Mutating a minibinder against ribosomal subunit interface protein

Target, ribosomal subunit interface protein: MQIQLNKDSHIQIDDDIADRLESELASAVERFADRITRLEIHLSDENAGKFGTTDKRCLLEARIAGQQPIVVTHNAGSVKEAFDGAVHRLRSLLDSKLGRSTDHKGGPSIRHMGAEE

Starting minibinder: SLEEDLEEIRYIRYLIRQYREQLAALRGSGDTEQKRTLRIAIRYYRDALRIYQRRAREKRRRRRRRRRRQ

Structure prediction before any mutation:
């Protein structure tokens, strides 16, 4: 599973923070790691709006073996908040799309609600 | 390597097509956040495509120069 972080020139994060974000994402999706070929993190600053507003954006894309890729975004007032929100959305989509793989999962999948039981 | 860049170009084109199809499928829906997400992704990958195409072009030029010296 490859992870790449890209950012706009206006985003100021150092290598230490970038490494932490990559590690947090890898941990957050670890149970799907055998299905995910690549993760991309894109950080941008929508600063044209206002100074200090909710104008940071994180886009996360998961490239999944044998399936369509999925993408989420989240906007917030800081890079960390935007990243955290995007990670939660990505986990929710991965659970919905992949969490029904029941052959081995210990414990119940969150899947559940299909059209019928 | 040039081959890796060419494969990434093929895959980026596939991603753009997939996201365009997903965006079209949301026409008339109230899912404005996902529509915005898909538009952002398409723009990002169009930009990335140009970068990989430039890298591949430059690697081809290096390969042509090396071949002439054989």
């Amino acid at each position: 599973m490859q992870i790449q972080l890209n950012k706009d020139s206006h985003i100021q994060i150092d290598d230490d923070i970038a490494d932490r974000l990559e590690s947090e994402l890898a941990s957050a999706v670890e149970r799907f790691a055998d299905r995910i070929t690549r993760l991309e993190i894109h950080l941008s600053d929508e600063n044209a709006g206002k100074f200090g507003t909710t104008d940071k954006r994180c886009l996360l894309e998961a490239r999944i073996a044998g399936q369509q890729p999925i993408v989420v975004t989240h906007n917030a007032g800081s890079v960390k908040e935007a990243f955290d929100g995007a990670v939660h959305r990505l986990r929710s989509l991965l659970d919905s799309k992949l969490g029904r793989s029941t052959d081995h999962k210990g414990g119940p999948s969150i899947r559940h609600m299909g059209a019928e039981e | 390597s040039l081959e890796e860049d060419l494969e990434e170009i093929r895959y980026i084109r596939y991603l753009i097509r997939q996201y365009r199809e997903q965006l079209a499928a949301l026409r008339g829906s109230g899912d404005t956040e996902q529509k915005r997400t898909l538009r952002i992704a398409i723009r990002y990958y169009r930009d990335a495509l140009r970068i990989y195409q430039r890298r591949a072009r430059e690697k081809r030029r290096r390969r042509r120069r090396r071949r002439r010296r054989q």

All structures and outcomes described here are predictions from a structural model, plausible but untested by experiment.

1. With L15→Q + A41→K, predicted binding comes out weaker than for the starting design, which remains the current lead. The binder trades a hydrophobic side chain for a polar one on helix 1, and a tiny one for a long, charged one on helix 2. Neither design can be placed reliably on the target, so contacts cannot explain the difference.

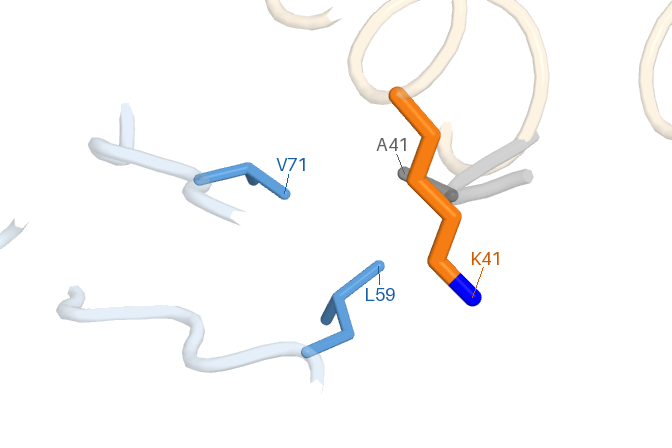
A41→K beside target L59 and V71, with the old side chain in gray, the new one in orange and target residues in blue. Each close-up shows one of several predicted models, with close polar atoms joined by dashes; the text follows the consensus of the predictions, so the two can differ.

2. Versus the current lead, the Y14→I + Q22→I + R36→L variant is probably the weaker binder. Aliphatic side chains replace two hydrogen-bonding residues on helix 1 and a positive charge on helix 2. The added hydrophobicity yields no clear binding mode, and the variant is dropped.

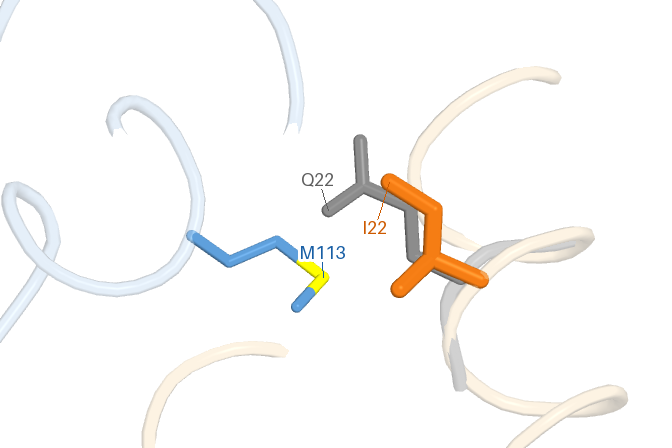
Q22→I near target M113, with the old binder superimposed on the new pose.

3. E8→V + Y14→R + Q22→N, compared with the current lead, is predicted to reduce affinity for the target. Helix 1 loses an acid, swaps an aromatic ring for a positive charge and has an amide shortened. Its placement is still uncertain, leaving the cause unclear, and the starting design stays.

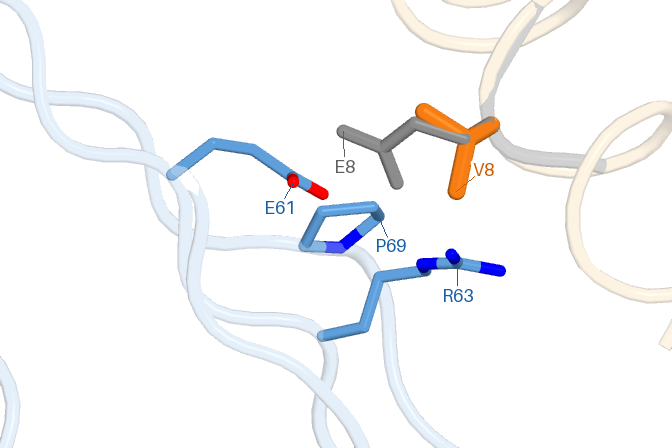
E8→V with target E61, R63 and P69, the old binder overlaid on the new pose.

4. E4→A + Q18→A + Y19→F is expected to improve binding greatly. The binder now has a well-defined position: on helix 1, A18 rests against target loop residues Q68 and P69, and F19 lies against target P69, I70 and V71. Binder A4 makes no lasting contact. Shedding polar groups plausibly suits this largely nonpolar patch, though no single mutation can take the credit. All three are carried forward.

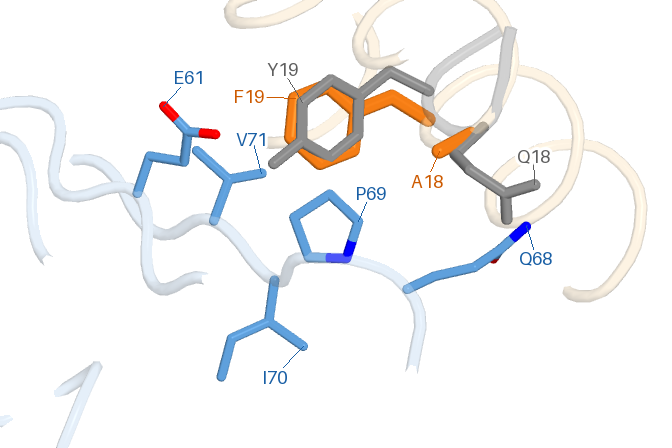
Y19→F and Q18→A with target E61, Q68, P69, I70 and V71.

5. The E21→F + Q22→A variant is set against the current lead, and its computed binding is found to be far inferior. On the lead's helix 1, E21 and Q22 both hydrogen-bond to target Q68, and Q22 also bonds to the backbone of target P69. Neither new side chain can do this, which may be why the rejected variant has no dependable placement.

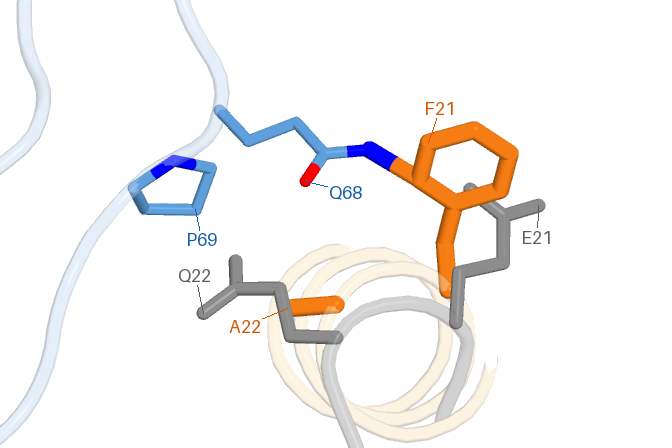
Q22→A and E21→F beside target Q68 and P69.

6. With Q22→T + Y45→N, modelled binding comes out much weaker than for the current lead. Binder Y45, on helix 2, hydrogen-bonds to target H42 and E61 and leans on target L59. Asparagine is probably too short to cover these strand residues, and threonine may not reach the target loop as binder Q22 does. The binding mode becomes uncertain, and the lead is kept.

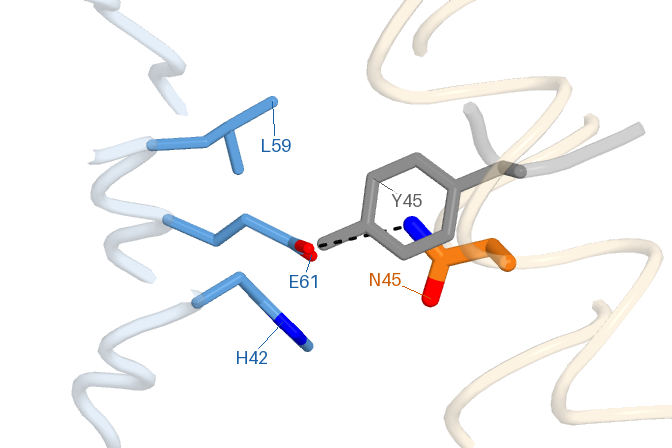
Y45→N with target H42, L59 and E61.

7. Versus the current lead, the Y11→E + L15→H + E21→Y variant is predicted to be much the weaker binder. In the lead, Y11 hydrogen-bonds to target E61, L15 sits against target E61 and P69, and E21 bonds to target Q68. The variant no longer docks convincingly and is discarded. Repulsion between binder E11 and target E61 is one possible cause, and added polarity at position 15 is another.

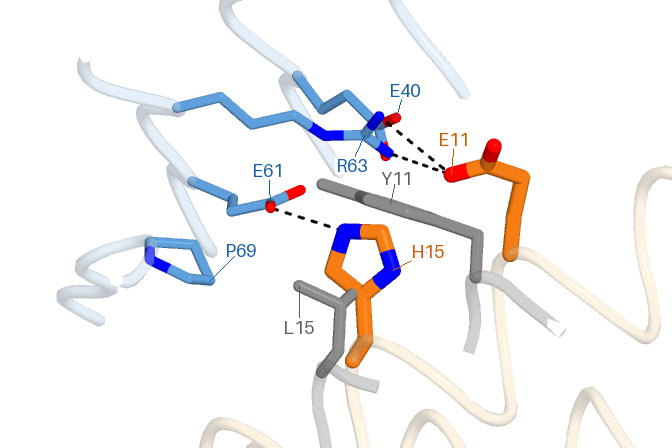
Y11→E and L15→H among target E40, E61, R63 and P69.

8. L38→F + A41→T, compared with the current lead, is predicted to reduce affinity sharply. On the lead's helix 2, L38 grazes target V71 and A41 fits against it. Both larger replacements contact that valine, but binder Y11 and Q22 lose hydrogen bonds to target E61 and Q68, and binder E33 loses its salt bridge to target R89. The extra bulk may shift the helices, and neither mutation is kept.

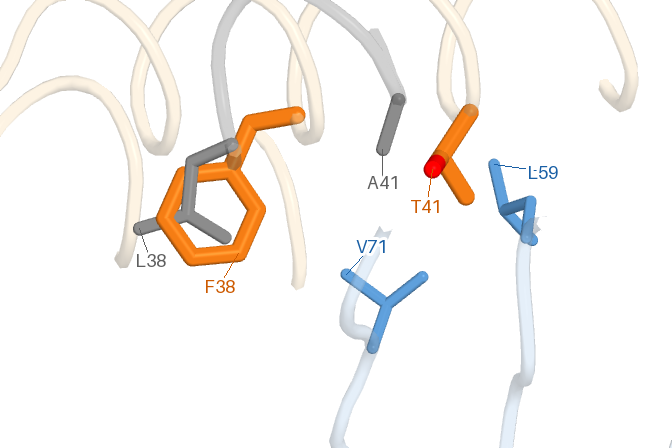
A41→T and L38→F next to target L59 and V71.

9. E8→R + R55→K is expected to improve binding. Binder E8 has no stable partner, whereas R8 forms a salt bridge from helix 1 to target E40, albeit near the positive target R38. Position 55 makes no steady contact in either form, so the bridge is the likelier cause. The pair enters the lead despite some losses: binder A18 leaves target Q68, and binder Q34 and Y45 give up hydrogen bonds to the target's V71 backbone and E61, respectively.

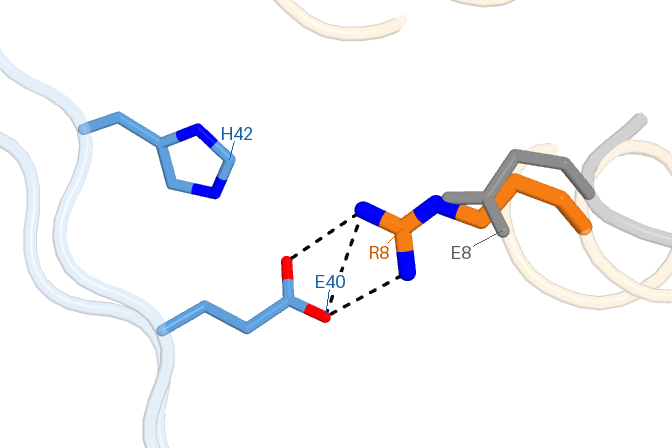
E8→R with target E40 and H42.

10. Set against the current lead, the Q34→R + Y45→F variant shows superior predicted binding. Binder Y45 hydrogen-bonds to target H42, while F45 packs against that histidine and still touches target L59, suggesting that the ring matters more than the hydroxyl. Binder Q34 only brushes target V71 and L93, and R34 lies near the like-charged target K97, which offers no obvious benefit. Both mutations are carried forward.

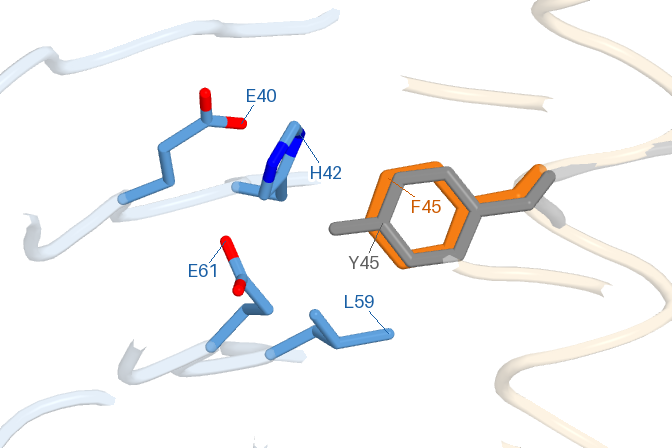
Y45→F among target E40, H42, L59 and E61.

11. With F19→W + E33→Y + T37→M, computed binding comes out far weaker than for the current lead. Tyrosine cannot replace the salt bridge from binder E33 to target R89. Larger side chains may also crowd the places where binder F19 meets target P69 to V71 and binder T37 meets target V71 and V72. No reliable complex emerges, and the lead stands.

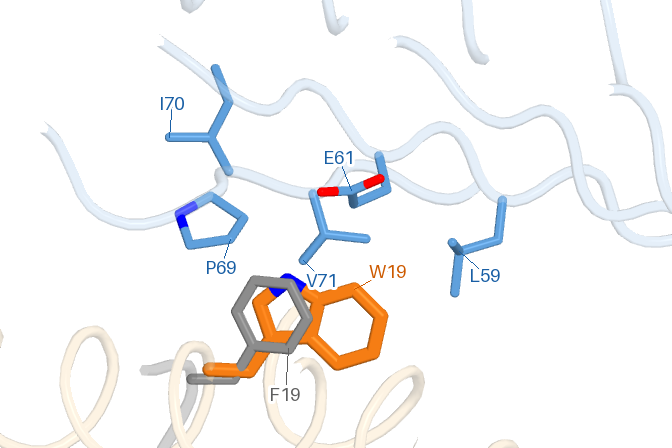
F19→W with target L59, E61, P69, I70 and V71.

12. Versus the current lead, the I40→Q + Y44→A variant is probably the weaker binder. On helix 2, I40 lies against target R57, whereas Q40 hydrogen-bonds to target T73. Binder Y44 bonds to target H42 and covers both it and target L59, but A44 scarcely reaches target R57 and L59. The new bond apparently cannot repay the lost packing, and the variant is dropped.

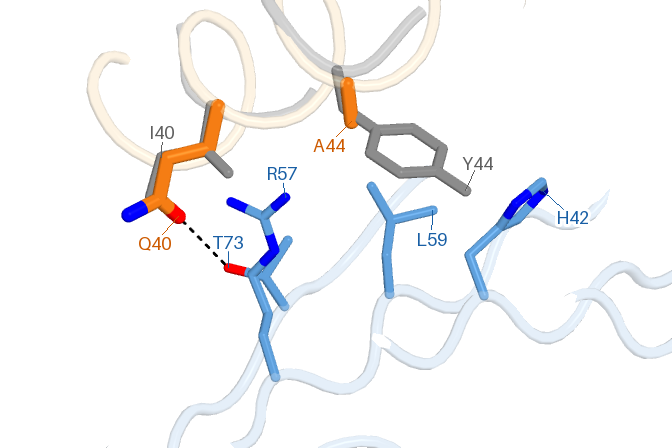
Y44→A and I40→Q with target H42, R57, L59 and T73.

13. L38→V + Y44→T, compared with the current lead, is predicted to reduce affinity. Binder T44 still touches target H42 and L59 but lacks the tyrosine's hydrogen bond, and binder V38 loses the light contact with target V71. Binder F19 and F45 gain contact with target E61, yet the lead stays, again suggesting that position 44 benefits from tyrosine's reach.

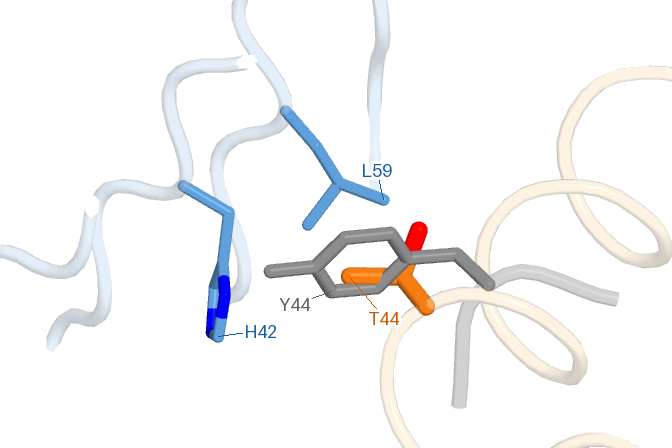
Y44→T beside target H42 and L59.

14. R8→H + F19→D is expected to weaken binding severely. Histidine, shorter and mostly neutral, is a poor substitute in the salt bridge to target E40. Aspartate puts a charge where phenylalanine covers the nonpolar target P69, I70 and V71, probably at a high cost in lost hydration. The variant has no settled position and is rejected.

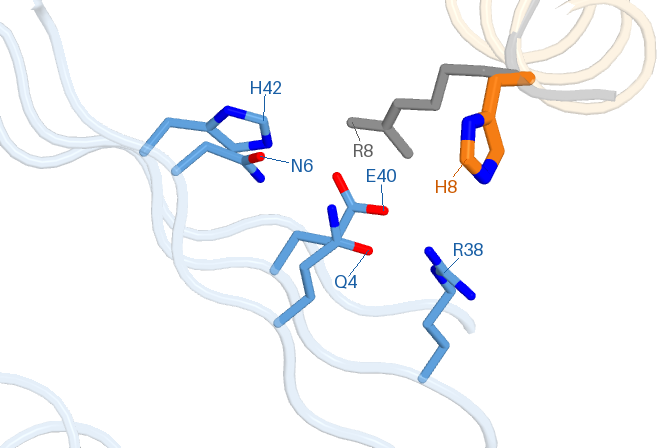
R8→H with target Q4, N6, R38, E40 and H42, the variant superimposed on the earlier design's pose.

15. The F19→L + E21→D + I40→V variant is set against the current lead, and its modelled binding is practically indistinguishable. Binder L19 keeps only target V71, binder D21 hardly reaches target Q68, and binder V40 still meets target R57. Binder T37 leaves target V71, while binder Y11 gains packing with target E61 and a hydrogen bond to target R63, perhaps offsetting the losses. Shorter side chains of similar chemistry seem tolerated, but the lead is unchanged.

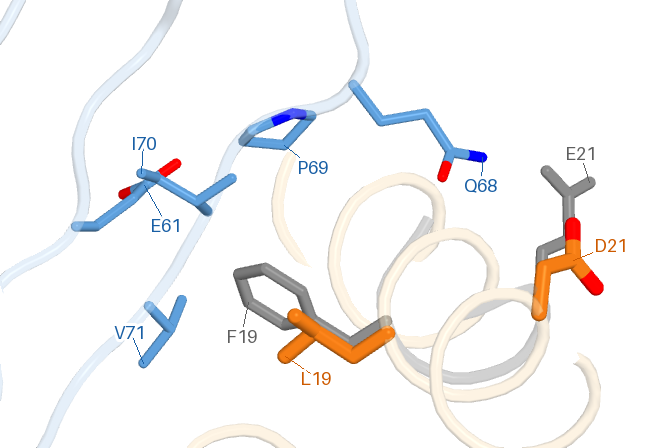
F19→L and E21→D with target E61, Q68, P69, I70 and V71.

16. With E21→A + T32→H + A48→L, predicted binding comes out about equal to that of the current lead. Binder A21 gives up the hydrogen bond to target Q68. On helix 2, position 32 remains without a partner and L48 gains only a glancing contact with target H42. The bond from binder E21 therefore looks dispensable, although these mutations are not adopted.

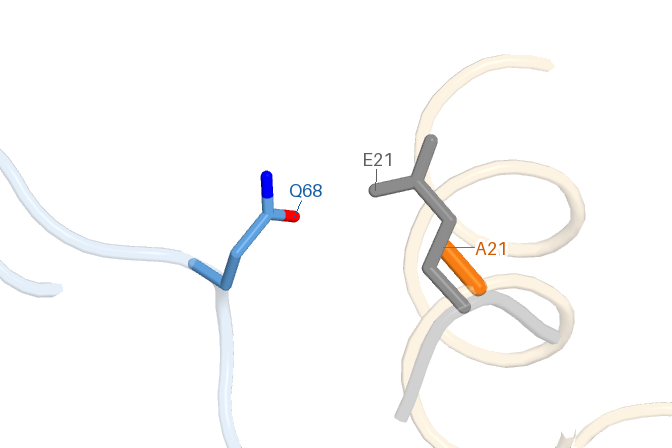
E21→A near target Q68.

17. Versus the current lead, the L38→F + A41→N variant is predicted to be by far the weaker binder. Both helix 2 positions face target V71 in the lead, and the variant cannot be placed with confidence, so the lead is retained. Crowding is plausible, as in variant 8, but both variants contain L38→F, so the blame cannot be pinned on position 41.

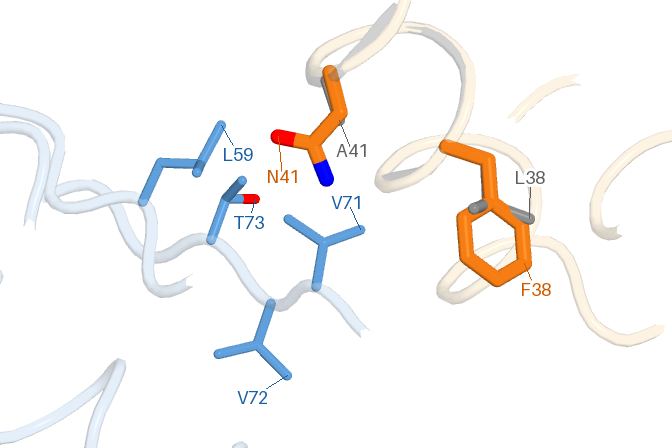
A41→N and L38→F with target L59, V71, V72 and T73, the variant overlaid on the earlier design's pose.

18. A18→Y + R34→M, compared with the current lead, is predicted to reduce affinity. Binder Y18 touches target Q68 as well as P69, binder Y14 gains a hydrogen bond to target Q68, and binder M34 removes the charge near target K97. However, binder F19 loses target P69 and I70, and binder E21 loses its bond to target Q68. The new ring may displace its neighbours, and the variant is dropped.

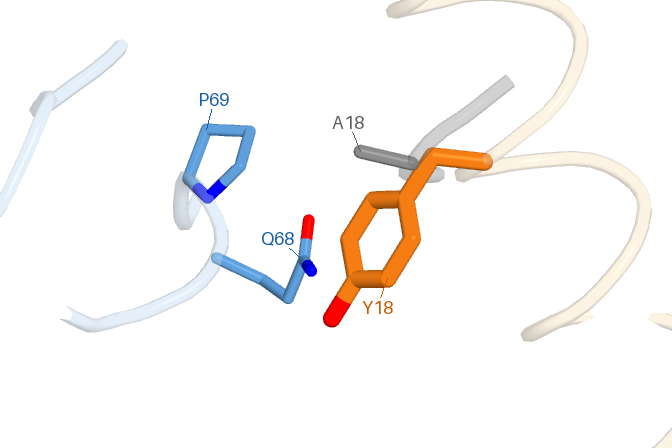
A18→Y beside target Q68 and P69.

The best design overall is variant 10, which carries E4→A + E8→R + Q18→A + Y19→F + Q34→R + Y45→F + R55→K. It has a confidently modelled interface and is predicted to bind far better than the starting design.

Final sequence: SLEADLERIRYIRYLIRAFREQLAALRGSGDTERKRTLRIAIRYFRDALRIYQRKAREKRRRRRRRRRRQ

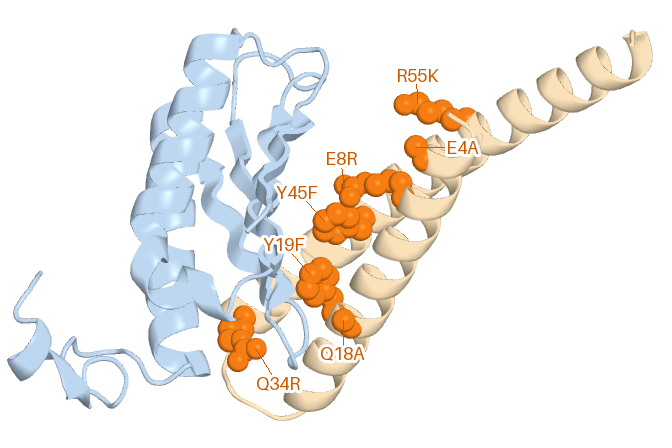
The whole final complex, with the target in pale blue, the binder in pale orange and side chains that differ from the start as orange spheres.

The predictions favor a binder that covers target P69 to V71 with closely fitting, mostly nonpolar side chains: leucine at 15, alanine at 18 and 41, threonine at 37, and phenylalanine or possibly leucine at 19. Over target H42 and L59 they favor aromatic rings, with tyrosine at 44 and phenylalanine at 45. Around this core, the preferred design pairs binder R8 with target E40, binder Y11 with target E61, binder Q22 with the backbone of target P69, and binder E33 with target R89. Binder position 21 appears more forgiving.

The predictions argue against a charge or an oversized ring at 19, extra bulk at 18, 38 or 41, an acid at 11, and shorter side chains at 22, 44 or 45. Because every variant combines mutations, each of these preferences remains an inference.